Interviewer: What is the target, and where does the binder sit?

Designer: The target is a pyridoxamine 5'-phosphate oxidase N-terminal domain-containing protein, possibly just one domain of it. The site is mainly a set of beta strands and adjoining loops. A 94-residue minibinder lays its fourth helix across them, while its tail pairs with a strand edge. All structures and outcomes here are computed predictions, untested by experiment.

Interviewer: The target sequence is: MNEEIKKIIEENPLALATINKKGEPDIIAVASVKLKDNKIIITDNYMKTTIENIEYNPNISLVGWNKKMEGYNIRGIAEYFIKGAWIDYVKSIPENKDEPCKGAIVIEIKQYKKSK

The starting binder is: SSDWEKMLKKESPEFAKAFEEFKEMMLSYDPEKDDVDEFLDKADKKVDELAEKYAKESPLVKNVIVMLAITVQVIQNQVSLGNFVSMNFTIRFY

The two are predicted to dock like this:
């Protein structure tokens, strides 16, 4: 994986876009996103709508920009876990120490490219 | 109005107005009259204009603009997959 993308993913807030069952985009900010085993891992502490959307339509988009307004557009397929190795992983992240860690969103990257 | 929308209005009244105008533009999409690819190209260019003009005003303004960019992109991706998608989007901050 490109170190530039890893840096953007892990060091910047990102926007995550999902699609609900009515076809409507729902966009949230996510932080403390990790790259692990070439997958993007997002801790679910308080999400509800986003998880419902992923379970209906696993196609997601992520975008992040660094301080220079250089960004990446990431397309992926999301899967959601409430038990097993991935939930154990998110619970082990220091920033999650006092968080509910309700679940783990695990994204297989399908495409990424620079925004502009 | 949500808390982040009230804060946006306080931090940048001009961008807050532009944001509402962007939402109204997206909702104006008419599948019987508009070419979807042409419409989304215009939306993408509008996001670029907002980024150039407003993105450095505050972290909140920048984050909302990033959210608008990804909105256009996720819609474009759904169109390319042949999936139904709506121009009625929701941005939420936790």
């Amino acid at each position: 994986m490109n170190e530039e993308i890893k840096k953007i993913i892990e060091e910047n807030p990102l926007a995550l876009a999902t699609i609900n069952k009515k076809g409507e985009p729902d966009i949230i900010a996510v932080a403390s996103v990790k790259l692990k085993d070439n997958k993007i891992i997002i801790t679910d502490n308080y999400m509800k709508t986003t998880i419902e959307n992923i379970e209906y339509n696993p196609n997601i988009s992520l975008v992040g920009w660094n301080k220079k307004m250089e960004g990446y557009n990431i397309r992926g397929i999301a899967e959601y876990f409430i038990k097993g190795a991935w939930i154990d992983y998110v619970k082990s992240i220091p920033e999650n120490k006092d968080e509910p860690c309700k679940g783990a969103i695990v994204i297989e990257i399908k495409q990424y490219k620079k925004s502009k | 109005s949500s808390d982040w929308e009230k804060m946006l209005k306080k931090e940048s009244p001009e961008f807050a107005k532009a944001f509402e105008e962007f939402k109204e533009m997206m909702l104006s999409y008419d599948p019987e009259k508009d070419d979807v690819d042409e419409f989304l190209d215009k939306a993408d260019k509008k996001v670029d204009e907002l980024a150039e003009k407003y993105a450095k005003e505050s972290p909140l303004v920048k984050n909302v603009i990033v959210m608008l960019a990804i909105t256009v992109q996720v819609i474009q991706n759904q169109v390319s997959l042949g999936n139904f998608v709506s121009m009625n989007f929701t941005i939420r901050f936790y």

Each variant is compared with the incumbent, the best design so far. What does V66Q, in the fourth helix, do?

Designer: Predicted affinity is about unchanged. Glutamine rests against target Trp65 as valine does, while binder Phe93 loses touch with target Ala29. The starting design remains the incumbent.

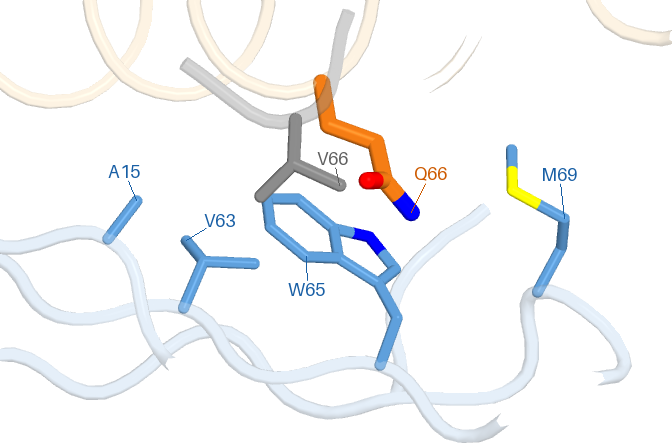
V66Q, with the old side chain in gray, the new one in orange, and target Ala15, Val63, Trp65 and Met69 in blue. Here and below, any dashes link polar atoms that lie close in one sampled model; a bond that most other predictions lack is treated as absent in the text.

Interviewer: And L81Y, at the end of that helix?

Designer: It is predicted to impair binding. Leucine only grazes target Asn59, whereas tyrosine lies against target Arg75, and binder Val74 loses contact with target Ser61. The larger ring may disturb how the helix sits.

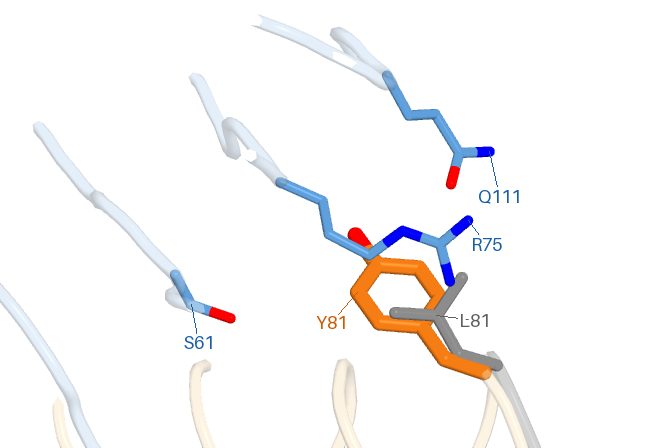
L81Y near target Ser61, Arg75 and Gln111, with the old binder laid onto the new pose.

Interviewer: What about Q73D, midway along the helix?

Designer: Predicted affinity rises sharply, and this variant becomes the incumbent. Glutamine hydrogen-bonds to target Asn73. Aspartate instead hydrogen-bonds to target Ser61 and forms a salt bridge with target Arg75. A short, negatively charged side chain seems well matched to this neighboring hydroxyl and positive charge.

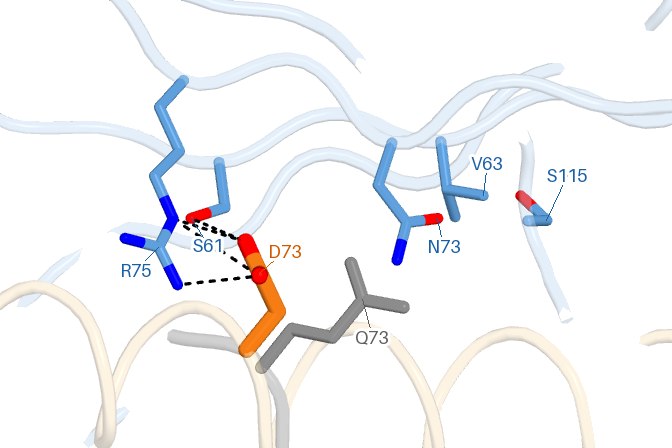
Q73D with target Ser61, Asn73 and Arg75.

Interviewer: How does N88F, in the loop after the helix, fare?

Designer: By the model, it is far less likely to bind. Asparagine hydrogen-bonds to target Glu24, which a phenylalanine side chain cannot do. That may contribute, but the variant cannot be placed reliably on the target, so its contacts are unknown.

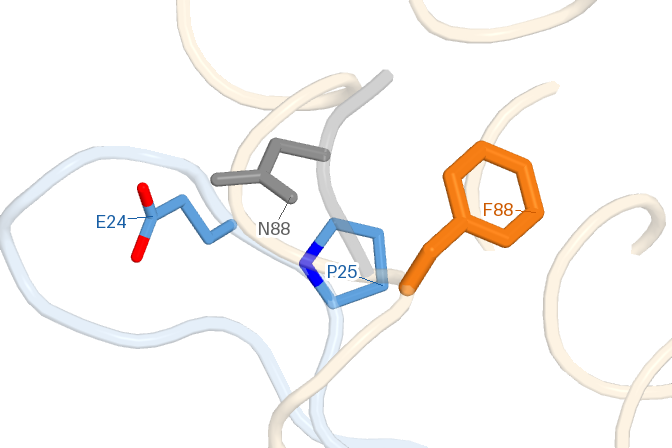
N88F near target Glu24 and Pro25, with the variant laid onto the earlier design's pose.

Interviewer: Back on the fourth helix, what happens with N77D?

Designer: Predicted affinity falls steeply. Both side chains lie against target Arg75, and aspartate even adds a salt bridge to it, so the contacts don't explain the loss. One possibility is repulsion from binder Asp73, which sits a turn away and already engages that arginine.

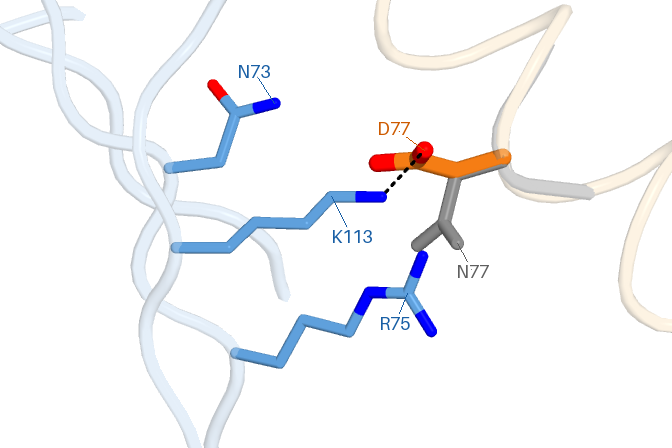
N77D near target Asn73, Arg75 and Lys113, with the old binder laid onto the new pose.

Interviewer: And M67I, earlier in the helix?

Designer: This replacement is predicted to impair binding severely. Methionine reaches across target Ile27, Ile28 and Ala29, while isoleucine touches only Ile27. Both are hydrophobic, so the difference probably lies in shape: a shorter, branched side chain cannot cover the same stretch of strand.

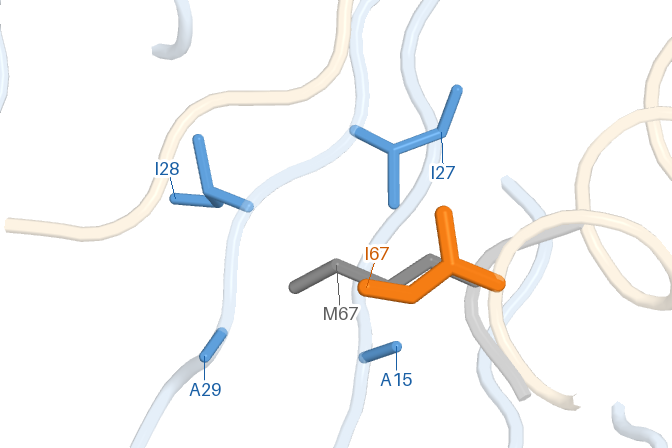
M67I with target Ala15, Ile27, Ile28 and Ala29.

Interviewer: What does T71K do, a turn further along?

Designer: It makes the design much less likely to bind, by the model. Threonine nestles against target Pro25 and Ile27, and the lysine variant has no dependable predicted placement. A long, charged side chain is plausibly hard to fit against that nonpolar patch.

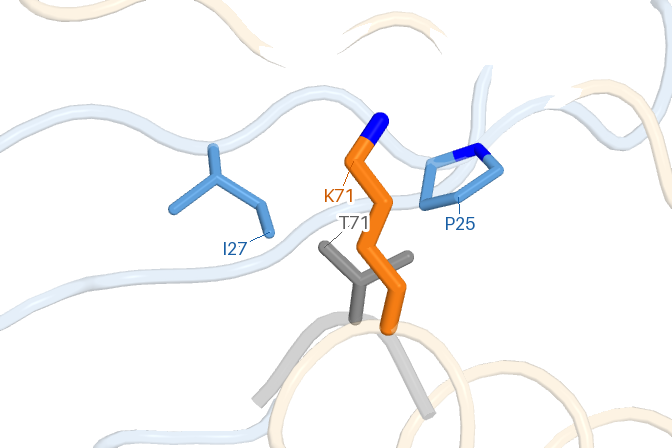
T71K beside target Pro25 and Ile27.

Interviewer: Returning to binder position 81, what about L81S?

Designer: Predicted affinity falls. In the incumbent, leucine rests on target Asn59, but serine keeps no lasting contact, and binder Asp73 trades its hydrogen bond to target Ser61 for one to target Asn73. With tyrosine also unfavorable, a medium-sized nonpolar side chain may seat this helix end best.

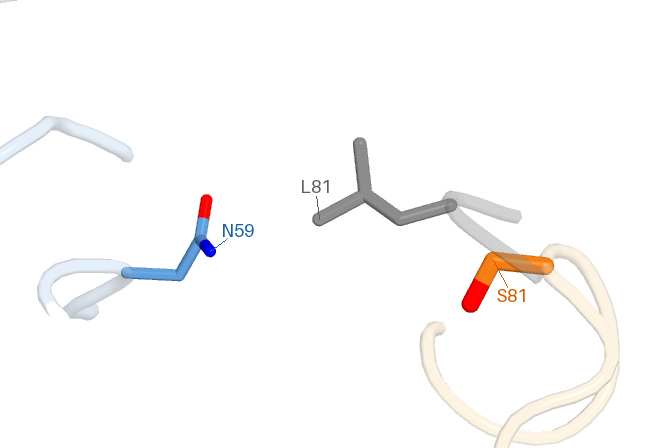
L81S beside target Asn59.

Interviewer: How does I70Y, in the same helix, turn out?

Designer: It is predicted to impair binding greatly. Isoleucine sits among target Ala17, Ile27, Ser61, Leu62 and Val63. Tyrosine instead meets target Ala15, Val63 and Gly64, and the hydrogen bond from binder Asp73 to target Ser61 disappears. The ring is probably too bulky for a spot where the helix lies close to the sheet.

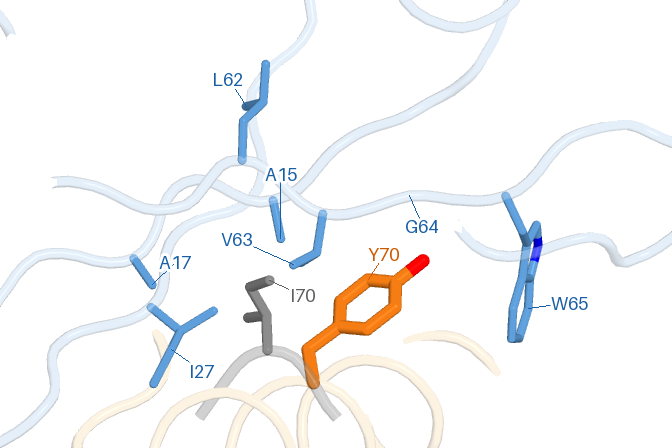
I70Y among target Ala15, Ala17, Ile27, Val63 and Gly64.

Interviewer: What does V66Q do now that the incumbent carries Q73D?

Designer: Here it is predicted to improve binding, giving a new incumbent, Q73D+V66Q. Valine touches only target Trp65. Glutamine keeps that contact, adds target Val63 and hydrogen-bonds to the backbone of target Pro13. The same replacement is neutral in the starting design, so Asp73 may position the helix in a way that lets glutamine use its reach.

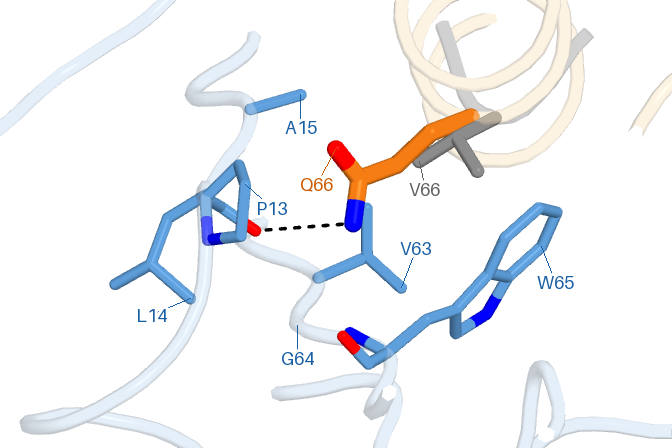
V66Q with target Pro13, Val63 and Trp65.

Interviewer: And D48S, in the third helix?

Designer: Predicted affinity holds steady, so the incumbent stays. Aspartate only brushes target Lys116, and serine has no consistent contact. Despite the opposite charges, that fleeting encounter seems to contribute little.

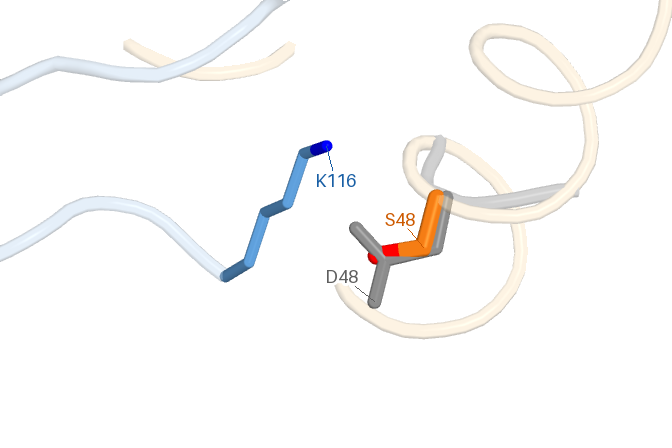
D48S near target Lys116.

Interviewer: What about Q66M?

Designer: The variant is about as likely to bind, by the model, and glutamine is retained. Methionine gives up the hydrogen bond to target Pro13 but spreads over target Leu14, Val63, Gly64 and Trp65. Broader packing may compensate for the missing polar interaction.

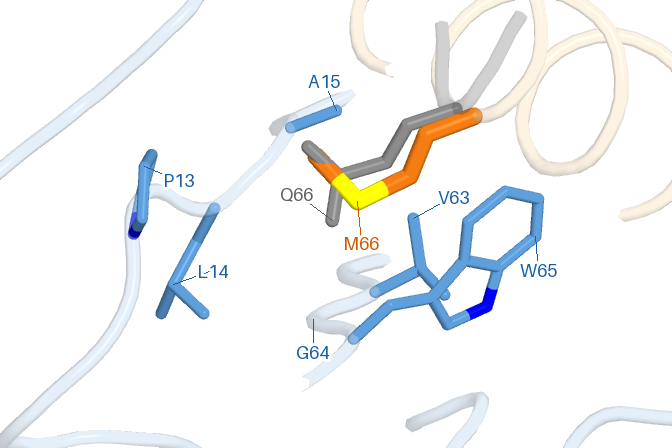
Q66M with target Pro13, Leu14, Val63, Gly64 and Trp65.

Interviewer: How does D44M, in the third helix, compare?

Designer: It leaves predicted affinity much the same and isn't carried forward. Neither aspartate nor methionine stays in contact with the target, which probably explains why removing the charge matters so little.

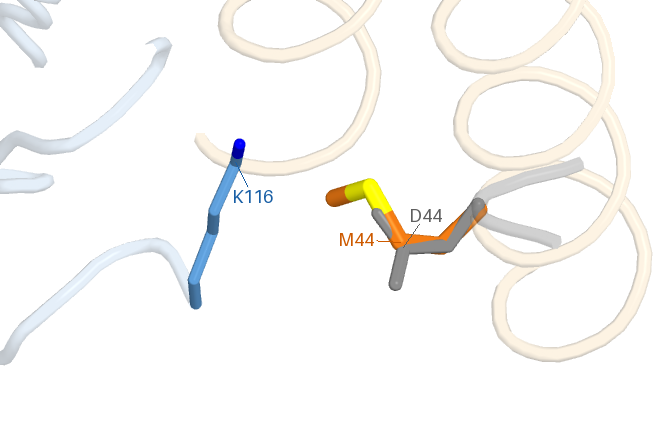
D44M shown with target Lys116.

Interviewer: And S86N, in the loop after the fourth helix?

Designer: No real change in binding is predicted, so serine stays. Both residues touch target Glu24 and pair backbone to backbone with target Gly23. Asparagine adds a hydrogen bond to the backbone of target Lys22 and leans on Gly23, but binder Phe84 loses its own contact with that glycine, perhaps an even trade.

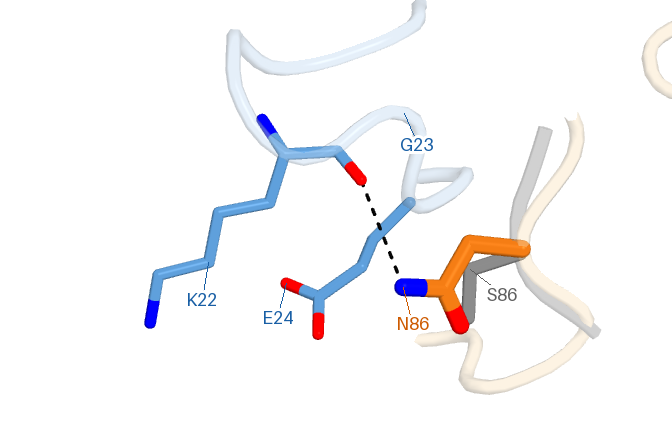
S86N beside target Lys22, Gly23 and Glu24.

Interviewer: What does R92K do in the binder's strand?

Designer: Predicted affinity is essentially level, and the incumbent stands. Arginine forms a salt bridge with target Asp26 and lies against it and target Ile28 and Thr49. Lysine keeps only the backbone pairing with target Ile27, which suggests that the backbone matters more here than arginine's side-chain contacts.

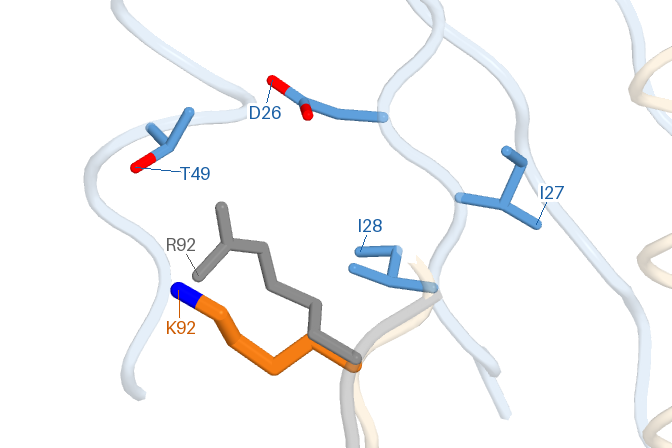
R92K with target Asp26, Ile27, Ile28 and Thr49.

Interviewer: Returning to binder position 70, what about I70A?

Designer: By the model, this variant is more likely to bind, and it becomes the incumbent. Alanine keeps isoleucine's contacts with target Ala15 and Val63 but gives up target Ala17, Ile27, Ser61 and Leu62. Elsewhere, binder Ala51 reaches target Trp65, binder Gln66 hydrogen-bonds to that tryptophan's backbone, and binder Met67 meets target Ala15. A small side chain may let the binder settle closer, which also fits the poor result for tyrosine.

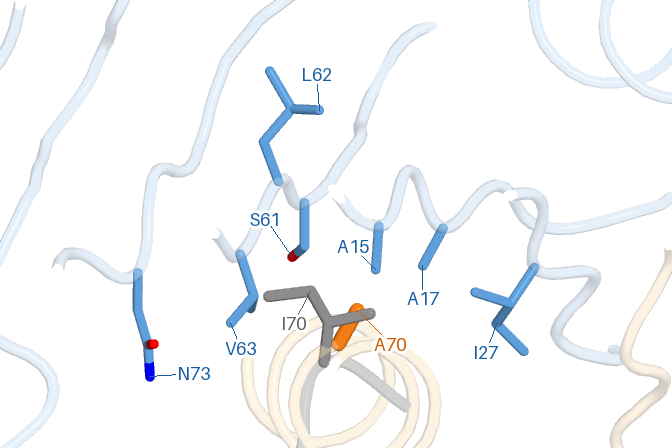
I70A among target Ala15, Ala17, Ile27, Ser61, Leu62 and Val63.

Interviewer: How does S86Q fare?

Designer: It is predicted neither to improve nor to impair binding, and isn't kept. Like asparagine, glutamine preserves serine's contacts and adds a hydrogen bond to the backbone of target Lys22, while binder Phe84 leaves target Gly23. The backbone pairing common to all three residues is probably what counts.

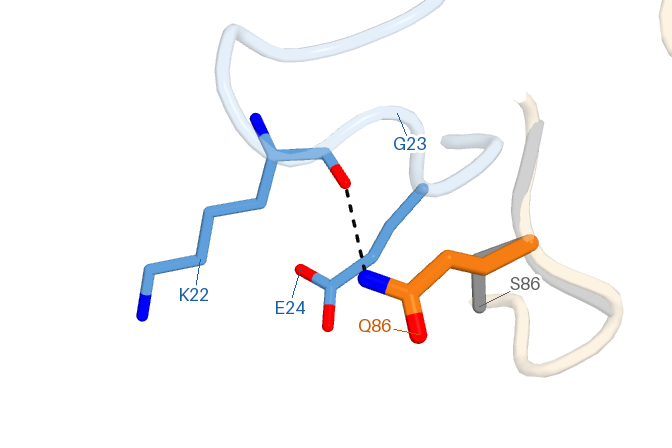
S86Q beside target Lys22, Gly23 and Glu24.

Interviewer: And F84K, in the same loop?

Designer: Predicted affinity hardly moves, and phenylalanine stays. Its ring lies against target Gly23, whereas lysine finds no stable partner, so that contact appears dispensable.

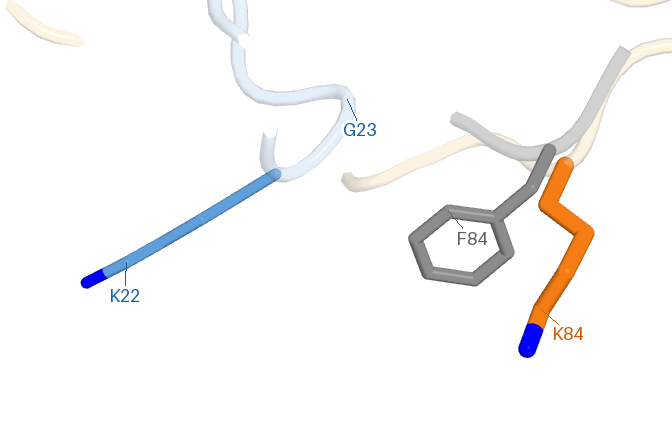
F84K near target Lys22 and Gly23.

Interviewer: Which design is best overall?

Designer: It is Q73D+V66Q+I70A, with a confidently modelled interface and predicted affinity far above that of the starting design. Its sequence is: SSDWEKMLKKESPEFAKAFEEFKEMMLSYDPEKDDVDEFLDKADKKVDELAEKYAKESPLVKNVIQMLAATVDVIQNQVSLGNFVSMNFTIRFY

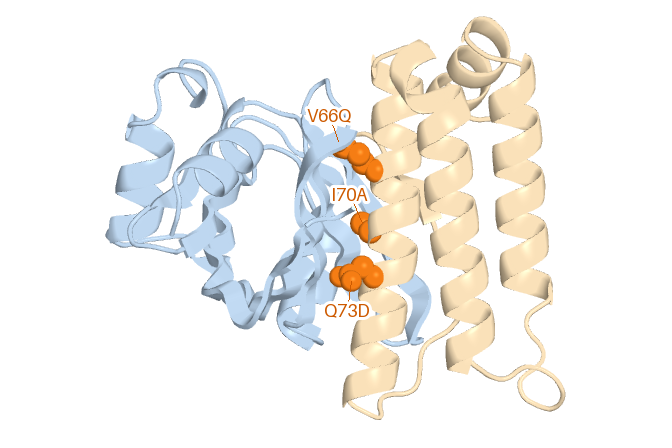
The final complex, with the target in pale blue, the binder in pale orange, and the side chains of Q73D+V66Q+I70A as orange spheres.

Interviewer: So what does this target want from a binder?

Designer: The predictions favor a helix fitted closely to the target's strands. On the binder, that means a small residue at 70, aspartate at 73 facing target Ser61 and Arg75, and methionine at 67 spanning target Ile27 to Ala29. With Asp73 present, position 66 suits a long, flexible side chain, either glutamine or methionine, beside target Trp65.

They also favor keeping the binder's compact Thr71, neutral Asn77, nonpolar Leu81 and hydrogen-bonding Asn88. Binder positions 86 and 92 seem to work mainly through backbone pairing, while 44, 48 and 84 tolerate the replacements tried.

The changes to avoid are aromatic rings at binder positions 70, 81 and 88, serine at 81, isoleucine at 67, lysine at 71, and an acid at 77 alongside Asp73. As positions 70 and 77 suggest, how the whole helix fits can matter more than the contacts any single side chain gains.